# A minibinder for nuclear receptor 2C2-associated protein

A phenylalanine that follows two glycines in a loop marks this site on nuclear receptor 2C2-associated protein from Neoptera. The sequence used here may be just one domain of the protein.

Target sequence: MTCLLKEQKFECRVSSVLNKNVKSYGKQFMFDDDGETCWNSDSGSPQWVLISFPQEVDLSSIEIQFQGGFAGQKSHVEAGADSKSLEKVQDIYPEDINTTQLFKLNSVIKAKVFKIVFESSTDFFGRIIIYKLSLIS

Starting minibinder: RPLFSPRQYDQLKYTLEEAGDEGREALEALEEAQEEAEENGGSDEDFEAVVALLEEAAEKSSDQVRRQLRSILEEARRRWAAR

The two are predicted to dock like this:
């Protein structure tokens, strides 16, 4: 098993950041191995995280640690060659818990770009809070 | 050492603000206790006292606010225990 985001260069984009305060709540806090920092989205649905690699990678599973109360509900994964050609590959249904959750894909997906779309949140206002995101090959 | 990390403090504060009147007293207590712990250090007794007030606020709140507060407090207890 390989943790793609630790072994490969990548770019990340997110749908929003709480109050646009990237210094406190930005995307970088999903990847800093600090359990006390996190990405906080702003209000509204959907929220999403997009990961781009410079070359195709094989994705087998995704790990996400949410803050309970601000977890994804109905969600899905998209993949493609670039952000303009993404196709849905699988639905996922996170639970409203604090511990790291593993989402196995039905098949290994080879692509350069992956997007995780949280269509709704356990938060009434649509917010998502993620402490850690991992893509596993 | 403060009772909560900066992120936990912000999460609790925003959630209590959204609870409205049910969260106001707990928010004031949270702010006072965090400031005092910054100055004088926090003890296990200080932490448990604040958590008890926050749990009371959670009981008075809507189902969603209650779940959010309790989930944040669960992580806060883990952090405190790990110190």

All structures and binding changes described here were computed from predicted interfaces, and none was measured. Each variant was compared with the parent sequence, meaning the best design up to that point.

The 83-residue binder met the target mainly through helices 1 and 4. Helix 1 ran past target Tyr25, Ile129 and Arg127, while helix 4 lay along the loops bearing Phe70, Asn98 and Asp123.

## The surface around target Phe70

Predicted binding strength for the Tyr14Met variant was higher than for the parent sequence. In helix 1, the tyrosine had only grazed target Leu18 and Tyr25, whereas methionine rested against Phe70 and Arg127. A flexible, nonpolar chain probably suited the aromatic ring and the hydrocarbon stem of the arginine. Binder Glu18 also gained contact with target Phe125, though it came near the like charge of Asp123. Met14 was carried forward.

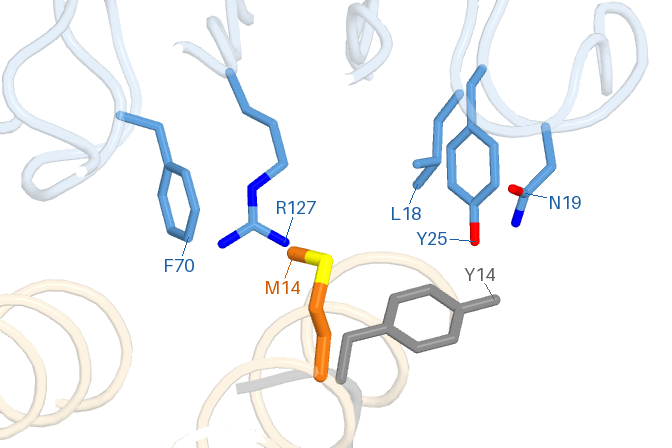
Tyr14Met, with the old side chain in gray, the new one in orange, and target residues including Leu18, Tyr25, Phe70 and Arg127 in blue. Each close-up shows one of several predicted models, with close polar atoms joined by dashes; the description keeps to bonds found in a majority of the models.

The variant with Met14Glu and Arg67Glu lost a great deal of predicted affinity, and no reliable bound pose emerged. One swap put a charge where methionine had covered target Phe70. The other, in helix 4, turned a salt-bridge partner of target Asp96 into a like charge. Either could have been responsible, and both were dropped.

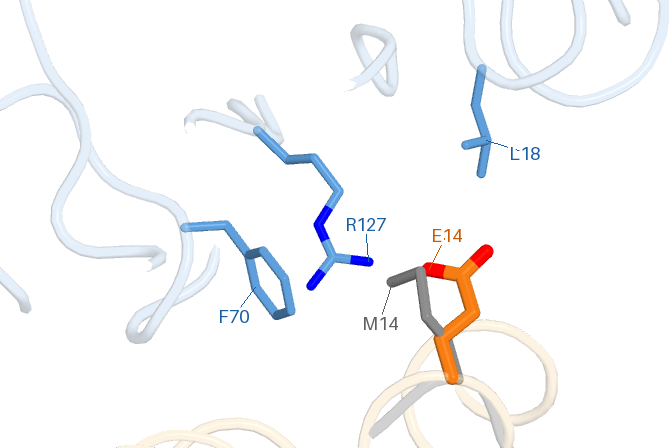
Met14Glu, laid onto the earlier design's pose, with target Leu18, Phe70 and Arg127.

Ile72His sharply weakened modelled binding. This helix 4 position kept its contact with target Gln67 and added Phe70, while hydrogen bonds formed and packing loosened elsewhere. The contacts did not explain so large a loss, though a polar ring may have fitted the space less well than isoleucine. Ile72 stayed.

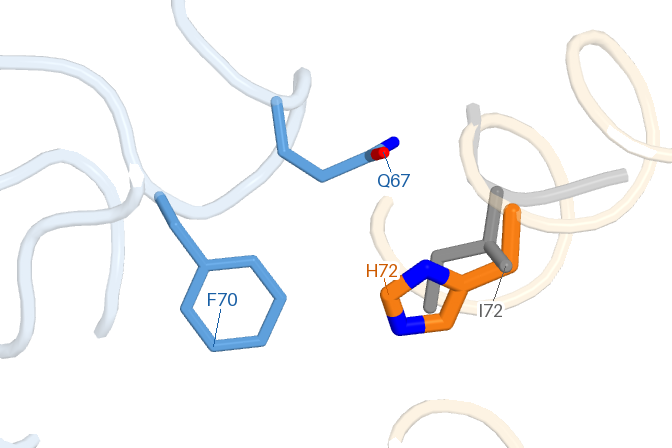
Ile72His beside target Gln67 and Phe70.

Together, Arg1Met and Gln11Gly severely compromised predicted affinity and left the binder's placement uncertain. Arg1, at the start of the chain, had made no lasting contact, but Gln11 in helix 1 had leaned on target Ile129. Glycine removes that side chain and tends to destabilize helices, making it the likelier cause, although it was not tested alone. Neither swap was kept.

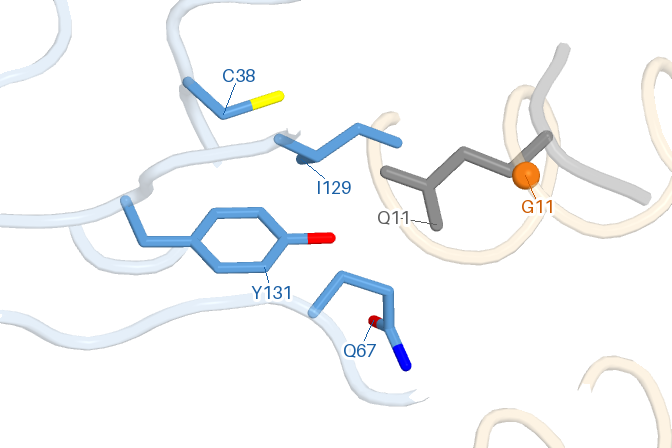
Gln11Gly with target Cys38, Gln67, Ile129 and Tyr131.

For Gln68Ile, computed affinity went steeply down, with no dependable pose. From helix 4, the glutamine had lain against target Gly69 and Phe70 while hydrogen-bonding to the Gly69 backbone and to Asp123. An isoleucine side chain cannot form those bonds, so it probably left polar target groups without a partner. Gln68 was retained.

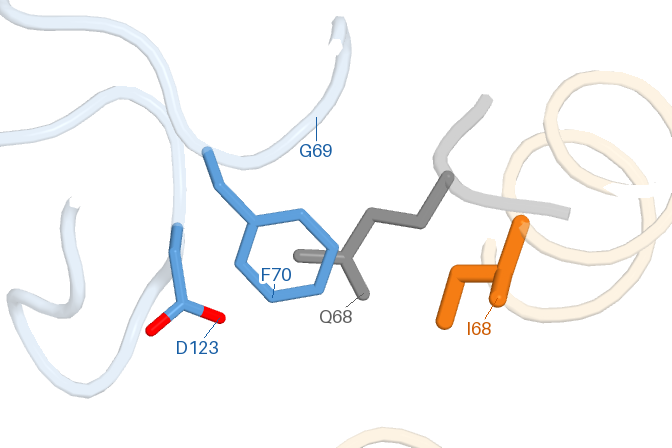
Gln68Ile, laid onto the earlier design's pose, with target Gly69, Phe70 and Asp123.

The predicted outcome for Thr15Val, set against the parent sequence, was a gain. Threonine in helix 1 had scarcely reached target Phe70, but valine packed against it. The two are similar in shape, so trading a hydroxyl for a methyl likely gave the ring a better nonpolar neighbor. Binder Asp10 lost some packing with target Tyr25. Val15 joined the parent sequence.

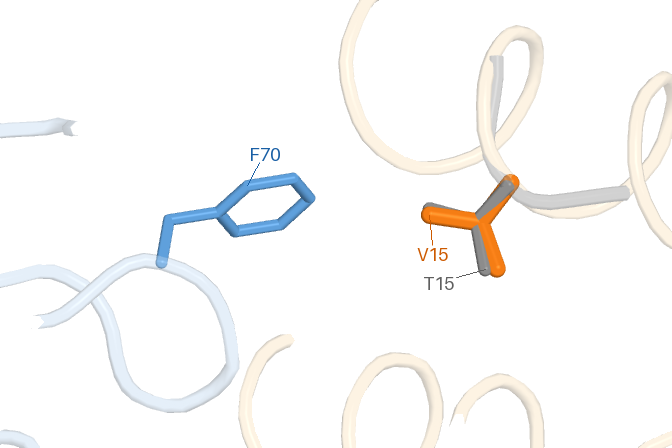
Thr15Val next to target Phe70.

## The face of helix 1

With Gln11His and Glu75Asp, predicted binding strength seemed level with the parent sequence. His11 still touched target Ile129 but hydrogen-bonded to Asn40, where glutamine had bonded to Tyr131. In helix 4, Asp75 kept the contact with target Asn98 and added a hydrogen bond. Binder Arg7 and Ser71 lost their links to target Thr37 and Gln67, respectively, so gains and losses may have cancelled. The pair was not adopted.

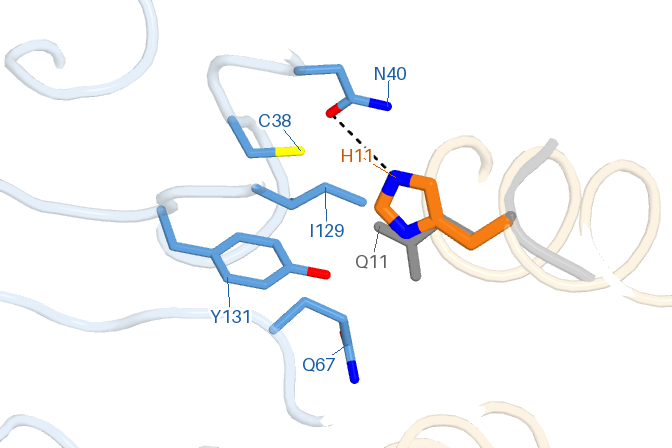
Gln11His with target Cys38, Asn40, Gln67, Ile129 and Tyr131.

The Met14Tyr variant lost affinity in the model. This time, tyrosine reached target Phe70 and Arg127 and hydrogen-bonded to Asp123. However, binder Val15 came away from Phe70, Gln11 lost its bond to target Tyr131, and Arg7 no longer packed against Ser24. The rigid ring seemed to gain contacts at its neighbors' expense, and methionine remained.

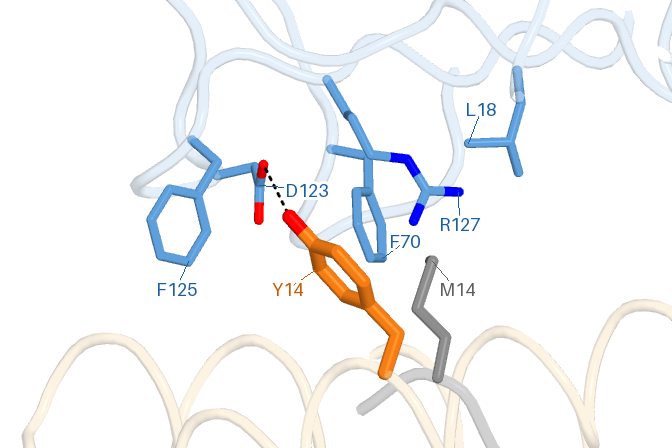
Met14Tyr with target Leu18, Phe70, Asp123, Phe125 and Arg127.

Asp10Pro was predicted to weaken binding greatly. Proline still touched target Tyr25 but could not supply the aspartate's hydrogen bond to it. Binder Arg7 also shifted from target Ser24 and Tyr25 toward Gly35 and Glu36. Proline may have distorted helix 1 as well as removing a polar anchor, and the swap was discarded.

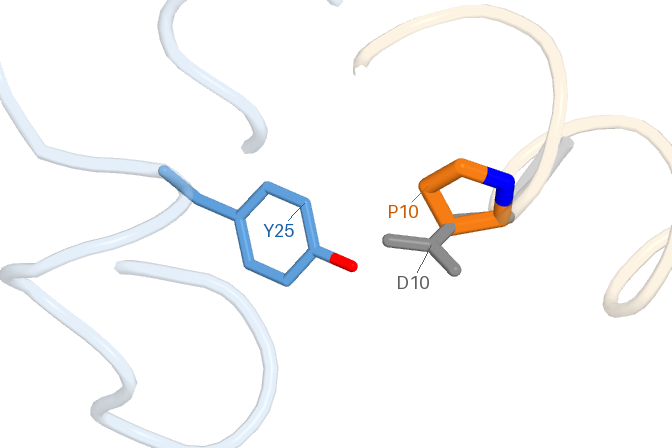
Asp10Pro beside target Tyr25.

## The loops bearing target Glu36, Asp96 and Asn98

The Arg67Lys swap spared predicted affinity. Lysine formed a salt bridge with target Asp96, whereas arginine made no persistent contact in this parent sequence. Arginine had formed that same bridge in the starting design, so the pairing looked intermittent and open to either positive residue. Arg67 was left in place.

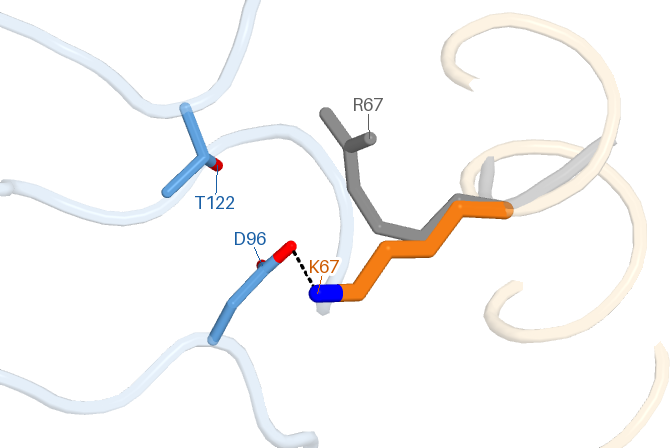
Arg67Lys with target Asp96 and Thr122.

For Arg1Lys with Arg79Val, computed affinity went down. Position 1 gave up only a glancing touch on target Glu36. Arg79 in helix 4 had packed against that glutamate and formed a salt bridge with it, but the short, uncharged valine hardly reached it. The lost bridge was a plausible cause, though the swaps were not separated. Both were rejected.

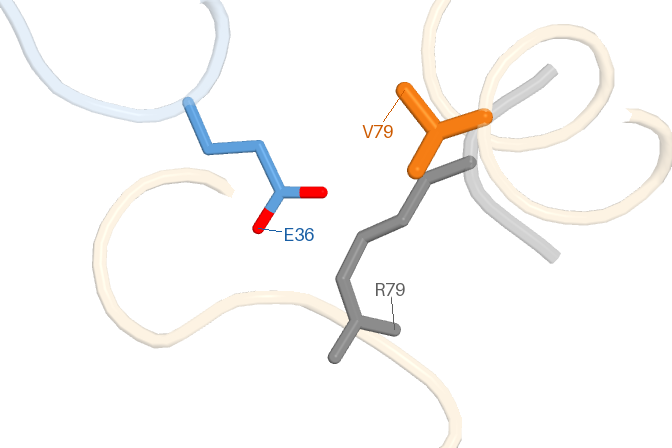
Arg79Val near target Glu36.

The predicted outcome for Ser5Ala with Ser71Gly was a large loss. In the loop before helix 1, alanine touched target Glu36 as serine had. In helix 4, Gly71 preserved the backbone hydrogen bonds to target Gln67 and Asn98 but lost the packing against Gly68. Glycine may also have loosened the helix, although the damage could not be assigned to one swap. Both serines stayed.

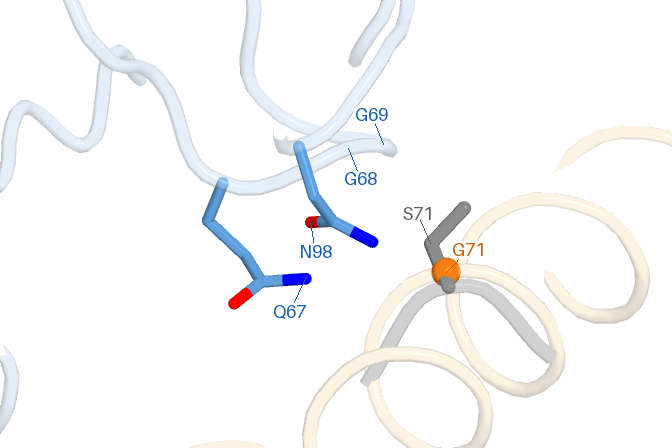
Ser71Gly with target Gln67, Gly68, Gly69 and Asn98.

Modelled binding strength for the Ser5Asn variant was about equal to that of the parent sequence. Asparagine lay against target Glu36 just as serine did, while binder Arg79 traded its salt bridge for a hydrogen bond to the target's Gly35 backbone. Position 5 appeared to accept either small polar residue, and serine was kept.

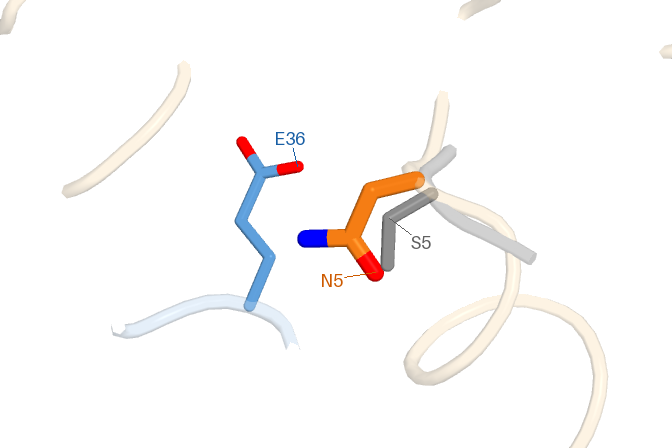
Ser5Asn beside target Glu36.

The Glu74Tyr variant lost predicted affinity. The glutamate in helix 4 had hydrogen-bonded to target Asn98, which the tyrosine only brushed. Binder Glu75 picked up a bond to Asn98, apparently without making up the difference. This polar spot seemed to offer little to an aromatic ring, so Glu74 remained.

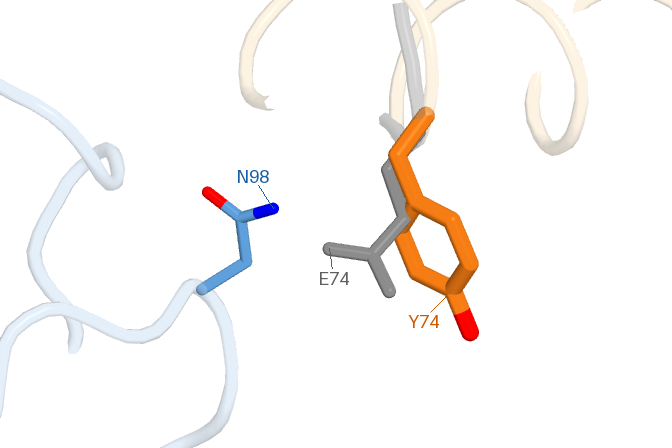
Glu74Tyr near target Asn98.

Ser71His left predicted binding essentially unchanged. Histidine maintained the backbone bonds to target Gln67 and Asn98 and the packing against Gly68. It also reached Asp96 and hydrogen-bonded to its backbone, but binder Ile72 lost contact with target Gln67. There was apparently room for a larger residue without net benefit, and the parent sequence stood.

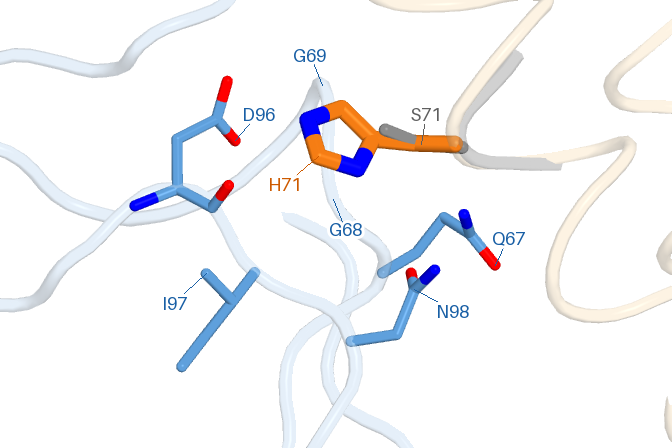
Ser71His with target Gln67, Gly68, Gly69, Asp96, Ile97 and Asn98.

Glu75Arg and Arg78Glu together boosted predicted affinity. Glu75 had only rested against target Asn98. The longer arginine kept that contact, packed against Tyr131, and hydrogen-bonded to both Tyr131 and the Gly35 backbone. Position 78 made no steady target contact before or after, though a glutamate there could stabilize helix 4 by pairing with nearby arginines. The new contacts pointed to Arg75, but neither swap was tested alone. Both were carried forward.

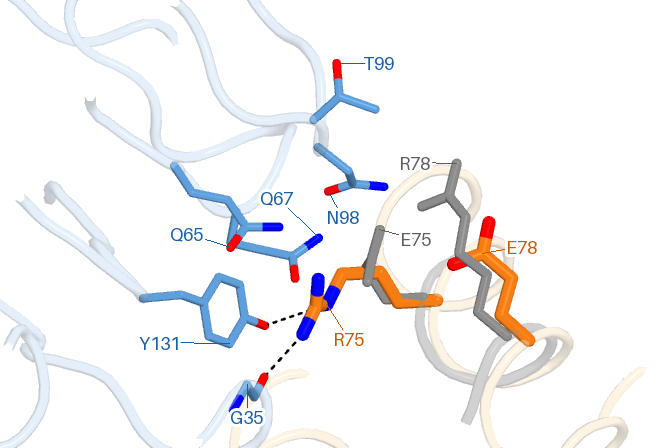
Glu75Arg and Arg78Glu with target residues including Gly35, Asn98 and Tyr131.

## The loop from target Asp123 to Arg127

With Val15Ala and Gln64Gly, computed affinity dropped. Alanine no longer reached target Phe70. In helix 4, glycine gave up the glutamine's packing against target Asp123 and Phe124 and its hydrogen bond to the Phe124 backbone. Both shortened residues lost their hold on the target, so either could have contributed. Neither was retained.

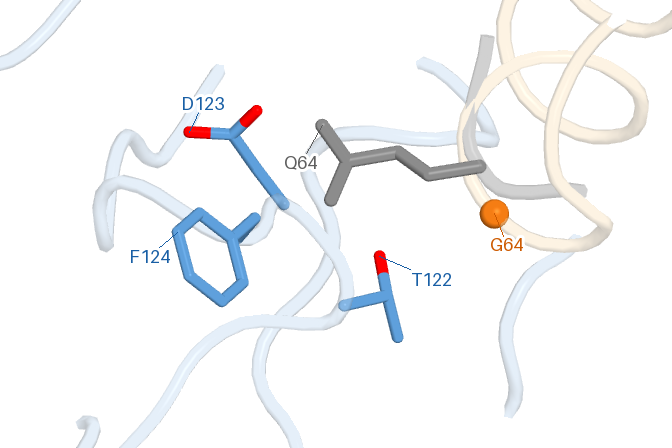
Gln64Gly with target Thr122, Asp123 and Phe124.

The predicted outcome for Leu3Phe with Glu18Asp was a wash. Neither residue at loop position 3 engaged the target consistently. In helix 1, Asp18 reproduced the glutamate's salt bridge with target Arg127, its packing against Phe125 and its closeness to the like-charged Asp123. Charge seemed to matter more than length here, and the pair was not adopted.

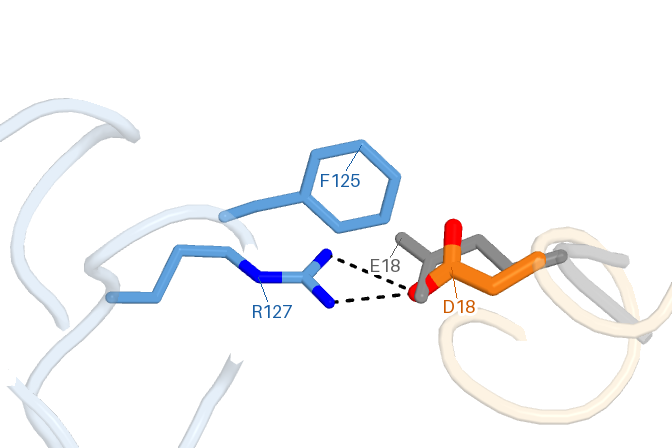
Glu18Asp with target Phe125 and Arg127.

## What the target wants from a binder

The best design carried Tyr14Met, Thr15Val, Glu75Arg and Arg78Glu. Its modelled interface was confident, and it was predicted to bind far better than the starting design.

Final minibinder: RPLFSPRQYDQLKMVLEEAGDEGREALEALEEAQEEAEENGGSDEDFEAVVALLEEAAEKSSDQVRRQLRSILERARERWAAR

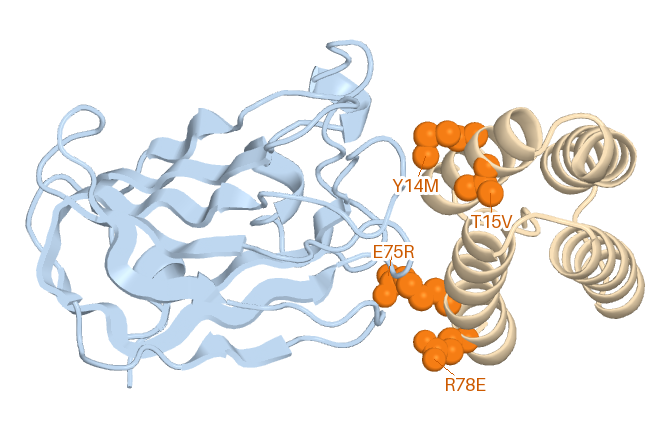
The whole final complex, with the target in pale blue, the binder in pale orange, and side chains that differ from the start as orange spheres.

The predictions favored nonpolar cover for target Phe70, supplied by a flexible methionine at binder position 14 and a valine at 15. Beside that patch, they favored a glutamine at 68 to bond with the target's Gly69 backbone and Asp123, and isoleucine over histidine at 72.

Polar side chains carried most of the remaining interface. In helix 1, the favored design used Arg7 against target Ser24 and Tyr25, Asp10 bonded to Tyr25, a polar residue at 11 over Ile129, and an acid at 18 facing Arg127. In helix 4, it used Gln64 at target Phe124, a positive residue at 67 near Asp96, serine or histidine at 71 against Gly68, and Glu74 at Asn98. Arg75, accompanied by Glu78, reached target Gly35 and Tyr131, and Arg79 paired with Glu36.

The predictions disfavored proline at binder position 10, tyrosine at 14 or 74, and isoleucine at 68. Variants that put glycine in a contacting helix, acids at 14 and 67, or valine at 79 also fared worse, although each of those results came from paired swaps.